# A nanobody meets a small RNA-binding domain

## The starting design and how it sits

Our target is an RNA-binding S4 domain-containing protein from bacteria, and the sequence here may be just one domain of it. S4 domains are small modules best known for gripping structured RNA.

Target sequence: MRQVIVESQEITLEALLKWSGITPTGGQAKRLIQSGMVEVNSIIETRRGRKLVPGDIVHIINTDETIQVVRR

The binder is a nanobody, a single antibody domain that usually touches its target through three loops. Here the first loop lies around residues 27 to 33, the second around 50 to 58, and the third around 96 to 105, counting straight along the chain rather than by an antibody numbering scheme.

Starting design: EVKLVESGGGLVQPGGSLRLSCAASGSSSSLLLMGWYRQTPGKQRDLVADIFPLGSAEYGDSVKGRFTISRDNTKNTVYLQMNSLKPEDTAVYYCYGFNGRGRQYWGQGTQVTVSS

The predicted pose of the binder on its target:
């Protein structure tokens, strides 16, 4: 499980995926989310603007990619 | 280690068709994103098409409606059907893969030449 440190109180799901290197571009992150391949806390999330807070866990379906959002 | 192995390039007449294939080998896990870029001499690589495992695809503007990308997840293989080929499609086509953990993979490239 990979940890991604956020400096602010929140980050959007799209921004997290781009920032963490899951996708090379924001447009690819948008497509990944809207296609139903992303879970937040084990629930499929299709809203690219879903706000994430420390403790949230993001998983990419059909991969071993799991990210925990953490605070510094 | 992941290796991308391309096939299907060649010389074709304008209006013709080619099918490119690219298989990922040396890995037990699927790549997250697979696709093709193309490059003409002196220019940067341009997106031709890419596709996620569940079928969401993107195409470059110049190939929309003529090219179709598809993917066989059980074989870790991506295909590009190229129809209605034009001289402007002449380029080296590179298979591309992205593992979702920051690692990109590129094939050696295959030449596609559209010429009468």
């Amino acid at each position: 499980m990979r940890q991604v440190i956020v400096e602010s109180q929140e980050i959007t799901l799209e921004a997290l995926l781009k920032w963490s290197g899951i996708t090379p571009t924001g447009g690819q992150a948008k497509r990944l989310i809207q296609s139903g391949m992303v879970e937040v806390n084990s629930i499929i999330e299709t809203r690219r603007g879903r706000k994430l807070v420390p403790g949230d866990i993001v998983h990419i379906i059909n991969t071993d990619e799991t990210i925990q959002v953490v605070r510094r | 280690e992941v290796k991308l192995v391309e096939s299907g390039g060649g010389l074709v007449q304008p209006g013709g068709s080619l099918r490119l294939s690219c298989a990922a080998s040396g890995s037990s896990s699927s790549l997250l994103l697979m696709g093709w870029y193309r490059q003409t001499p002196g220019k940067q690589r341009d997106l031709v098409a890419d596709i996620f495992p569940l079928g969401s695809a993107e195409y470059g503007d110049s190939v929309k409606g003529r090219f179709t990308i598809s993917r066989d997840n059980t074989k870790n293989t991506v295909y590009l059907q190229m129809n209605s080929l034009k001289p402007e499609d002449t380029a080296v086509y590179y298979c591309y893969g992205f593992n979702g953990r920051g690692r990109q993979y590129w094939g050696q490239g295959t030449q596609v030449t559209v010429s009468s």

How does it sit? The model gives no single arrangement on the target that we can trust, so we begin without a dependable list of contacts. Keep one caution in mind throughout: the structures and the verdicts on binding are all computed, and no experiment stands behind them. Each edit is tried on the best design so far, and it stays only if the prediction improves.

## The third and second loops come into view

We start in the third loop with Gly102Phe, which puts a large aromatic ring where there was no side chain. Predicted affinity rises, and the edit is kept. The starting model offers no reliable contacts at this position, but now Phe102 lies against the target's Ser20 and Gly21, and its backbone hydrogen-bonds with the backbone of Gly21. A plausible reason is that the ring supplies nonpolar surface that glycine lacks.

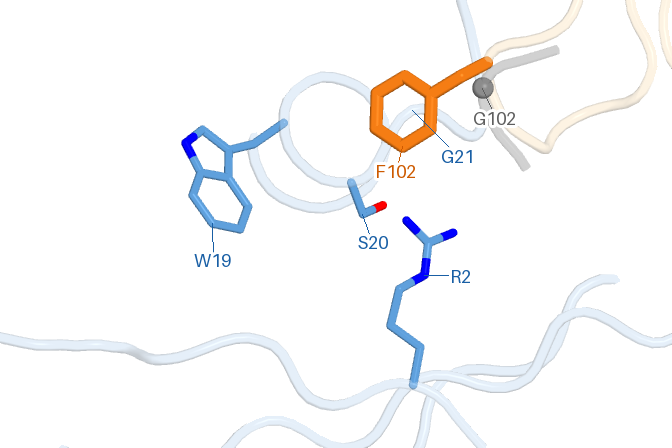
Gly102Phe in the binder, with the old residue in gray, the new one in orange and the target's Arg2, Trp19, Ser20 and Gly21 in blue. Only one of the repeated predictions is pictured each time, with dashes for its possible hydrogen bonds; only those that persist from model to model count as bonds in the text.

Now the second loop, and Phe52Thr. This edit is predicted to bind far worse, so Phe52 stays. In the best design so far, Phe52 rests on the target's Gln28, Arg31 and Leu32. With threonine the model no longer settles into a dependable pose. Threonine is smaller and more polar, and probably cannot replace the broad contact of the ring.

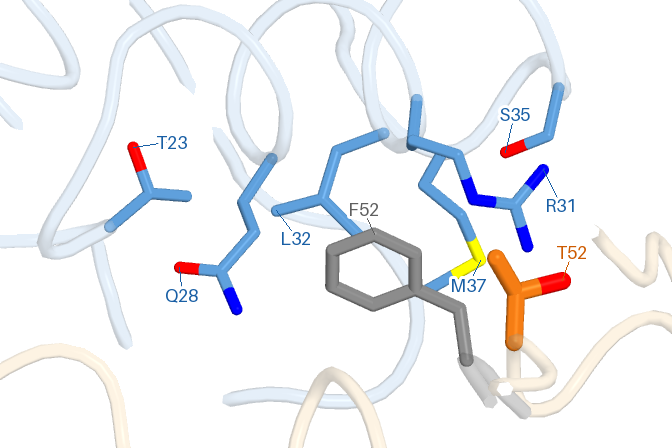
Phe52Thr in the binder, with the target's Thr23, Gln28, Arg31, Leu32, Ser35 and Met37.

Back in the third loop, the next edit is Arg101Ile. It is predicted to be strongly deleterious and is dropped. Arg101 lies along the target's Glu65 and forms a salt bridge with it. Isoleucine carries no charge, so that bridge cannot form, which likely explains much of the damage. The variant has no reliable pose from which to read more.

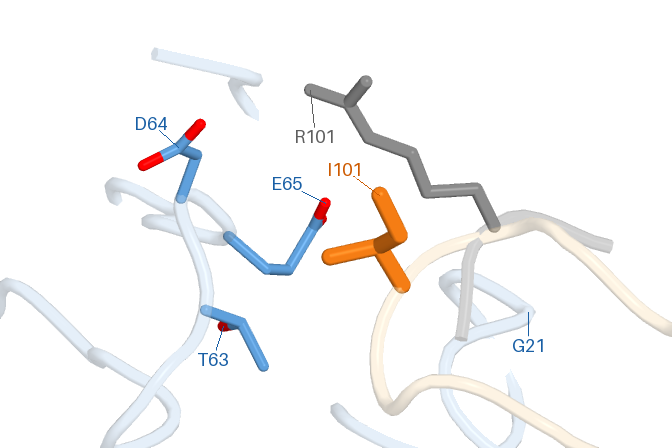
Arg101Ile in the binder, with the target's Gly21, Thr63, Asp64 and Glu65.

A little further along comes Gln104Glu, which trades a neutral side chain for a negatively charged one of similar size. The edit is expected to enhance affinity, and it is carried forward. Gln104 has no lasting contact with the target, and Glu104 only grazes Pro24. That faint touch does not explain the gain.

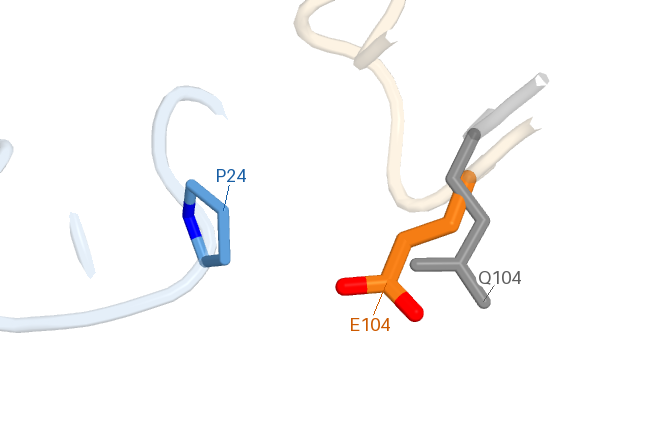
Gln104Glu in the binder, with the target's Pro24.

With Glu104 in place, Phe52Thr gets a second hearing. Predicted affinity again falls steeply, and the best design so far is unchanged. Phe52 still covers Gln28, Arg31 and Leu32 of the target, and the threonine version still lacks a trustworthy pose. The new charge at 104 does not make up for the missing ring.

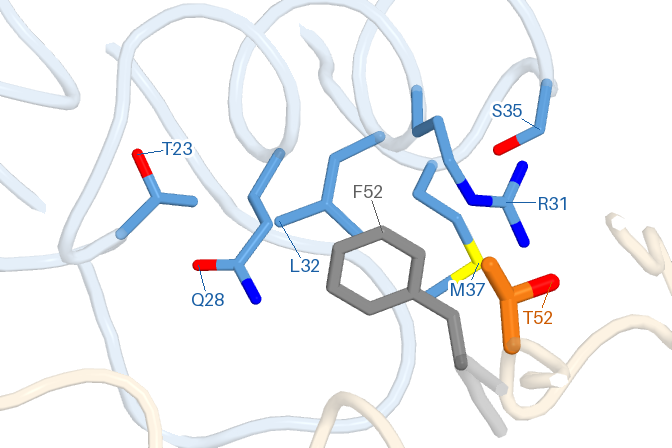
Phe52Thr in the binder carrying Glu104, with the target's Thr23, Gln28, Arg31, Leu32, Ser35 and Met37.

Two residues along is Leu54Ile, a swap between greasy side chains of the same size. It is predicted to be neutral, and leucine is retained. Both versions press against the target's Met37, which fits their similar chemistry. The backbone of the binder's Gly100 also picks up a hydrogen bond to Arg2, with no visible benefit in the prediction.

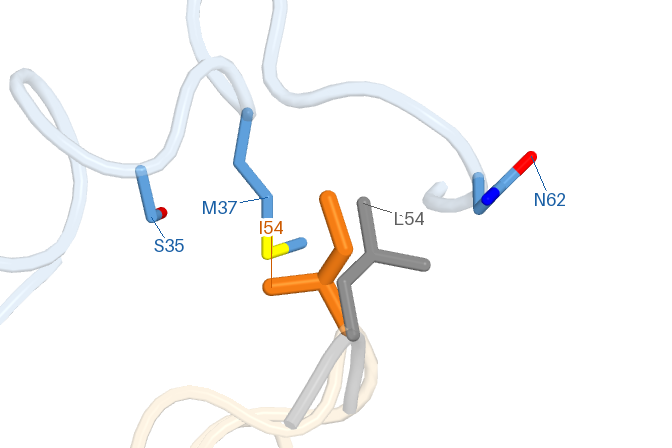
Leu54Ile in the binder, with the target's Ser35, Met37 and Asn62.

## The first loop

Here the edit is Leu32Thr. Predicted affinity decreases, so the binder keeps its leucine. The binder's Leu32 nestles against Ile22 and Leu32 of the target, while Thr32 makes only slight contact with Ile22 and Thr63. Elsewhere Phe52 reaches Met37 and the backbone of Gly100 hydrogen-bonds to Arg2, yet these additions do not rescue the design. A polar side chain seems a poor match for this greasy patch.

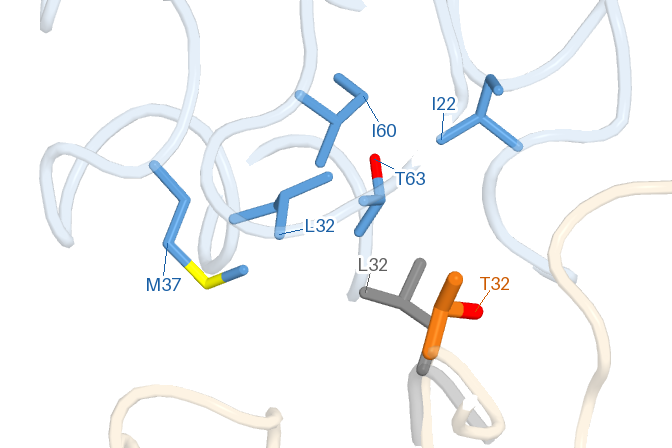
Leu32Thr in the binder, with the target's Ile22, Leu32, Met37, Ile60 and Thr63.

At the same position, Leu32Ala keeps the nonpolar character but removes most of the bulk. This one is predicted to bind far worse, and it is set aside. Alanine leaves the model without a dependable pose, so the contacts with the target's Ile22 and Leu32 can no longer be counted on. Being nonpolar is apparently not enough; the side chain also needs size.

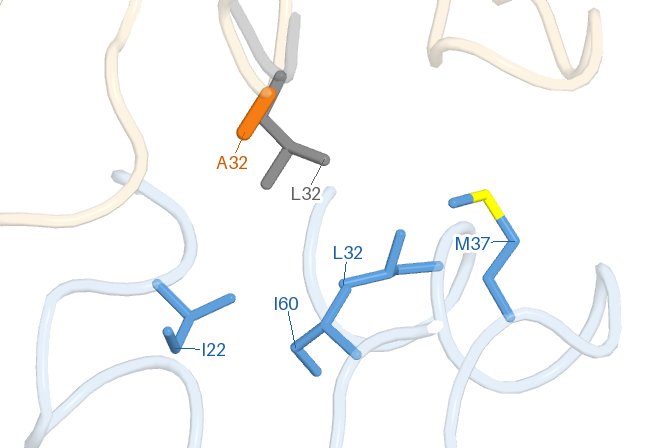
Leu32Ala in the binder, with the target's Ile22, Leu32, Met37 and Ile60.

Nearby is Ser30Asn, which exchanges one polar side chain for a larger one. The prediction barely moves, and serine remains. Neither residue holds a steady contact with the target, so a neutral result is no surprise.

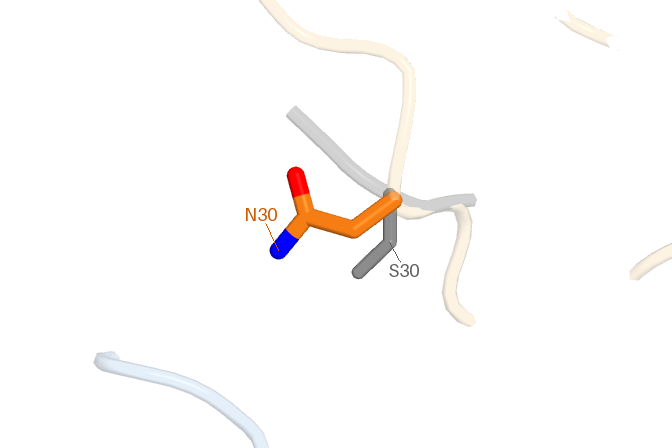
Ser30Asn in the binder, where no target residue is close enough to be drawn.

## Position 100 and its surroundings

Gly100Trp places the largest of the natural side chains in the middle of the third loop. Predicted affinity increases, and tryptophan joins the best design so far. Gly100 only skims Arg2, Gly21, Ile22 and Glu65. Trp100 lies firmly against Ile22, Thr63 and Glu65 and hydrogen-bonds to Asp64. Around it, Phe52 gains contact with Thr23, while Arg101 forms a salt bridge with Asp64 but gives up its packing against Glu65. The added surface and the new polar contacts probably both help.

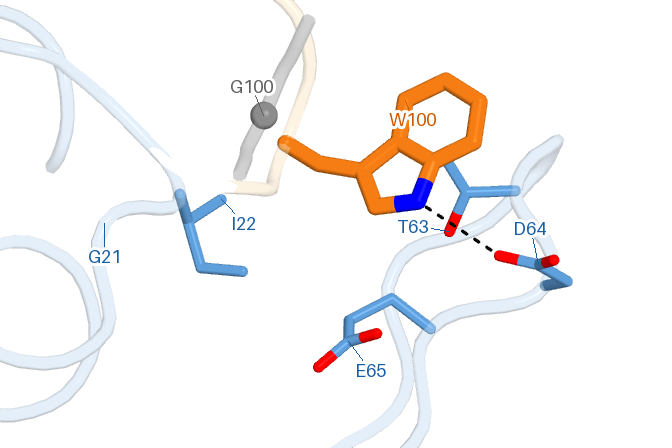
Gly100Trp in the binder, with the target's Gly21, Ile22, Thr63, Asp64 and Glu65.

With Trp100 present, Leu54Ile returns. It makes no clear difference to predicted affinity, and Leu54 stays. Isoleucine keeps the contact with Met37 and adds Ser35, while the hydrogen bond from the backbone of Ser56 to Arg31 disappears. The gain and the loss may roughly cancel.

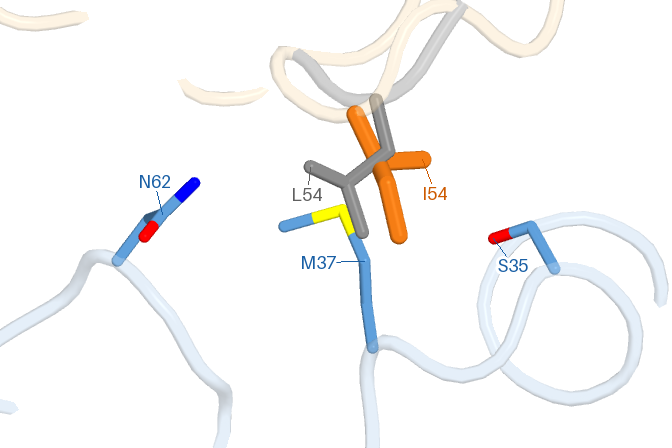
Leu54Ile in the binder carrying Trp100, with the target's Ser35, Met37 and Asn62.

Next is Trp100Thr, which replaces the big ring with a small polar side chain. The edit is predicted to be beneficial, and threonine takes over at 100. Trp100's contact with Thr63 and its hydrogen bond to Asp64 go, but Thr100 still touches Ile22 and Glu65, hydrogen-bonds to Glu65, and offers a backbone hydrogen bond to Arg2. There are costs: Leu33 and Phe52 lose their contacts with Gln28 and Thr23, and Arg101 now lies against Arg2, a residue of like charge. Phe98 moves from Ile22 to Gln28. Perhaps a compact polar residue suits this mixed spot better than a bulky one.

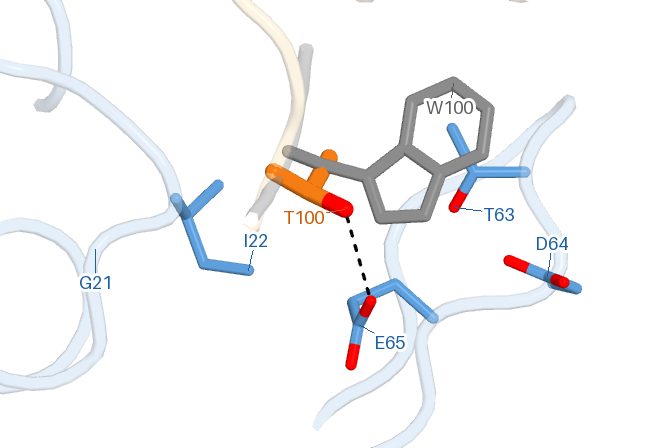
Trp100Thr in the binder, with the target's Gly21, Ile22, Thr63, Asp64 and Glu65.

Against this new background, Leu54Ile is tried once more. It is predicted to bind about equally well, so nothing is carried forward. Ile54 covers Ser35 and Met37. Leu33 gains Pro24 and Gln28, and Asp50 hydrogen-bonds to Gln28. In exchange, the Ser56 backbone bond to Arg31 is lost, as are Phe98's contact with Gln28 and Glu104's with Pro24. The contacts shift about, with no net change in the prediction.

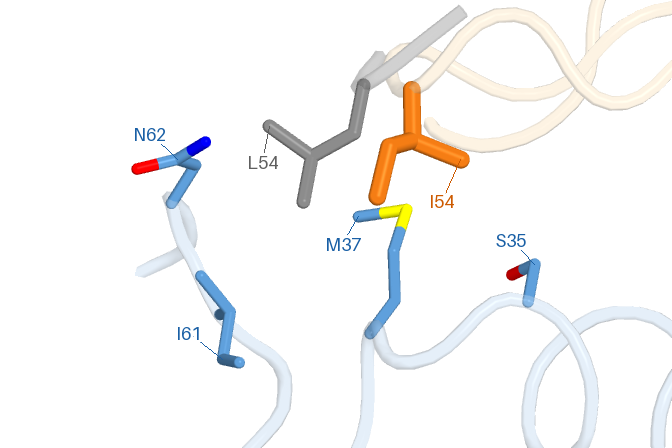
Leu54Ile in the binder carrying Thr100, with the target's Ser35, Met37, Ile61 and Asn62.

## The second loop's tip and the third loop's center

Pro53Ala trims the side chain beside Leu54. It is expected to reduce affinity greatly, and proline is kept. Pro53 rests on the target's Met37, whereas Ala53 has no steady contact. The backbone hydrogen bond from Thr100 to Arg2 also vanishes. Losing nonpolar surface next to Met37 is a likely part of the cause.

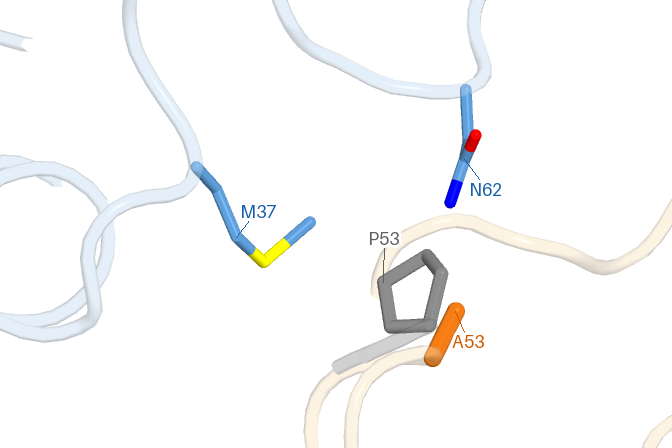
Pro53Ala in the binder, with the target's Met37 and Asn62.

At the loop center, Thr100Asp swaps a neutral polar side chain for an acidic one. Predicted affinity drops severely, and threonine stays. Thr100 works beside Ile22 and Glu65, with Asp64 close by. A negative charge here would probably be repelled by those acids, and the variant yields no trustworthy pose.

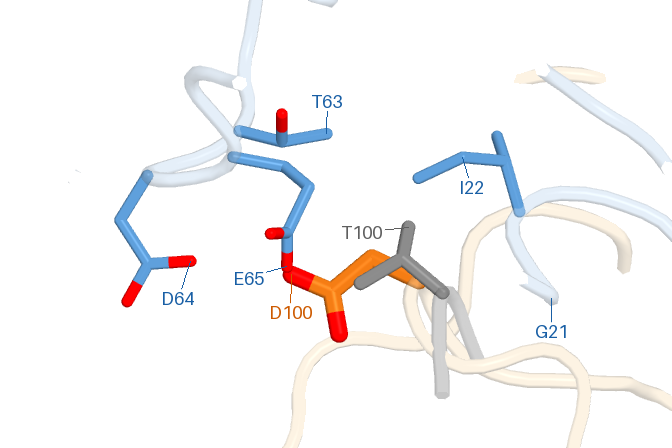
Thr100Asp in the binder, with the variant laid onto the earlier design's pose and the target's Gly21, Ile22, Thr63, Asp64 and Glu65 drawn.

Phe52Thr now meets the Thr100 background. It is again predicted to be heavily deleterious, and Phe52 holds its place. This time there is a pose to read. Phe52's contacts with Arg31 and Leu32 give way to a contact between Thr52 and Met37. The binder's Leu32 gains Ile60 and Thr63, and Leu33 gains Arg31, but Thr100's backbone bond to Arg2 and Arg101's packing on that residue are gone. The new contacts evidently do not compensate for the lost aromatic surface.

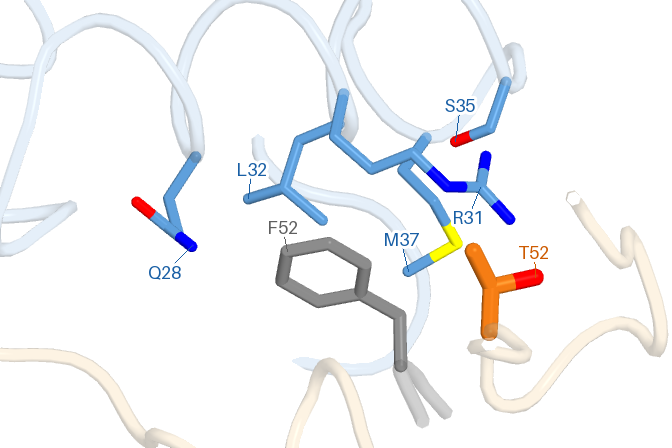
Phe52Thr in the binder carrying Thr100, with the target's Gln28, Arg31, Leu32, Ser35 and Met37.

Leu54Trp tests a much larger side chain at the loop's tip. The prediction worsens dramatically, and leucine remains. Trp54 does touch both Leu32 and Met37 of the target, and Leu33 gains Pro24 and Gln28. However, the binder's Leu32 loses the target's Leu32, Pro53 loses Met37, and Phe98 trades Gln28 for Ile22. The ring may simply be too large to fit without disturbing its neighbors.

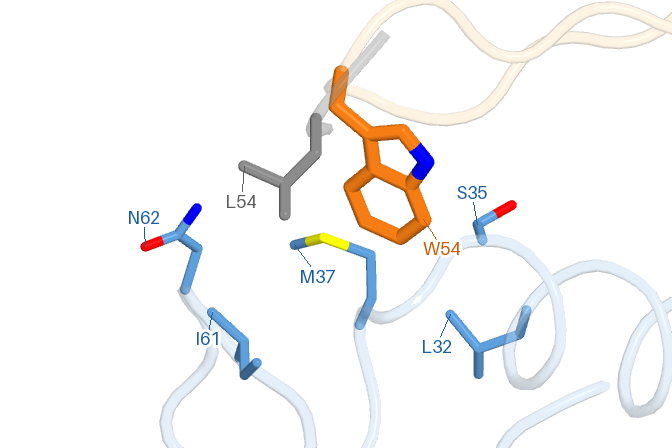
Leu54Trp in the binder, with the target's Leu32, Ser35, Met37, Ile61 and Asn62.

Finally for this stretch of the loop, Pro53Glu introduces a negative charge. It is predicted to bind far worse, and Pro53 is retained. Glu53 gives up Met37 and merely brushes Asn62. Leu33 and Asp50 gain contacts with Gln28, and Phe98 shifts from Gln28 to Ile22, but Thr100's backbone bond to Arg2 and Glu104's contact with Pro24 are lost. A charged side chain is a poor partner for nonpolar Met37.

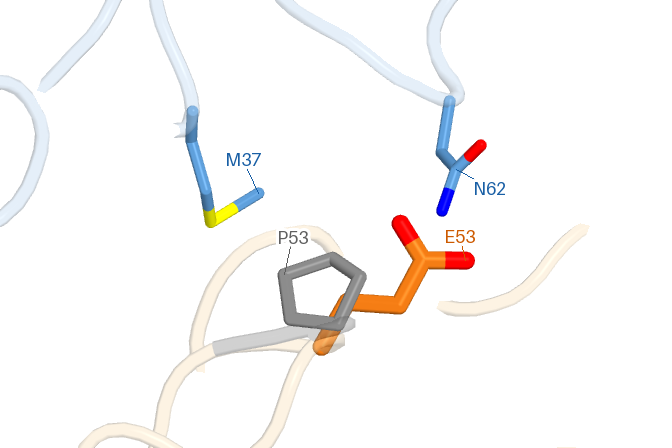
Pro53Glu in the binder, with the target's Met37 and Asn62.

## What this target wants from a binder

The overall best is the design that arrived with Trp100Thr. It carries Thr100, Phe102 and Glu104, and it is predicted to bind far better than the starting design, now with a confident modelled interface.

Final design: EVKLVESGGGLVQPGGSLRLSCAASGSSSSLLLMGWYRQTPGKQRDLVADIFPLGSAEYGDSVKGRFTISRDNTKNTVYLQMNSLKPEDTAVYYCYGFNTRFREYWGQGTQVTVSS

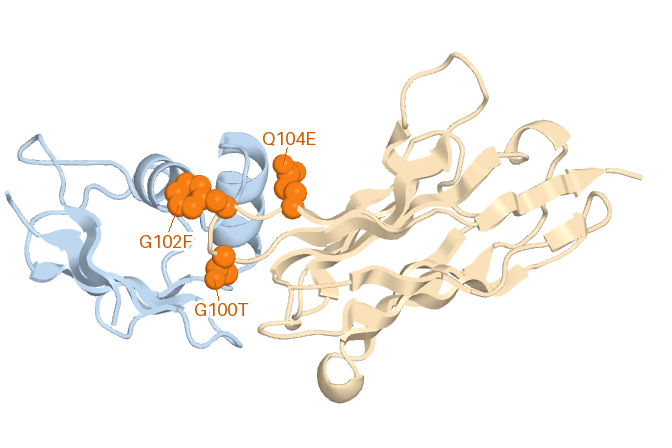
The whole final complex, with the target in pale blue, the binder in pale orange, and the side chains that differ from the start as orange spheres.

The predictions favor a nonpolar second loop. Position 52 wants an aromatic ring over Arg31 and Leu32; threonine fails there in every background tried. Position 53 wants proline against Met37, not alanine or glutamate. Position 54 accepts leucine or isoleucine, but not tryptophan. In the first loop, position 32 wants a side chain both greasy and sizeable, beside Ile22 and Leu32 of the target.

In the third loop, position 101 favors a positive charge facing Glu65. Position 100 does best with threonine; tryptophan improves on glycine, but aspartate, set among the target's acids, should be avoided. Phenylalanine at 102 and glutamate at 104 are both favored over the residues they replaced, though no alternatives were tried, and the benefit at 104 remains unexplained. Asp50 and Glu58 form modelled salt bridges with Arg31 and look worth keeping, but neither was tested by an edit.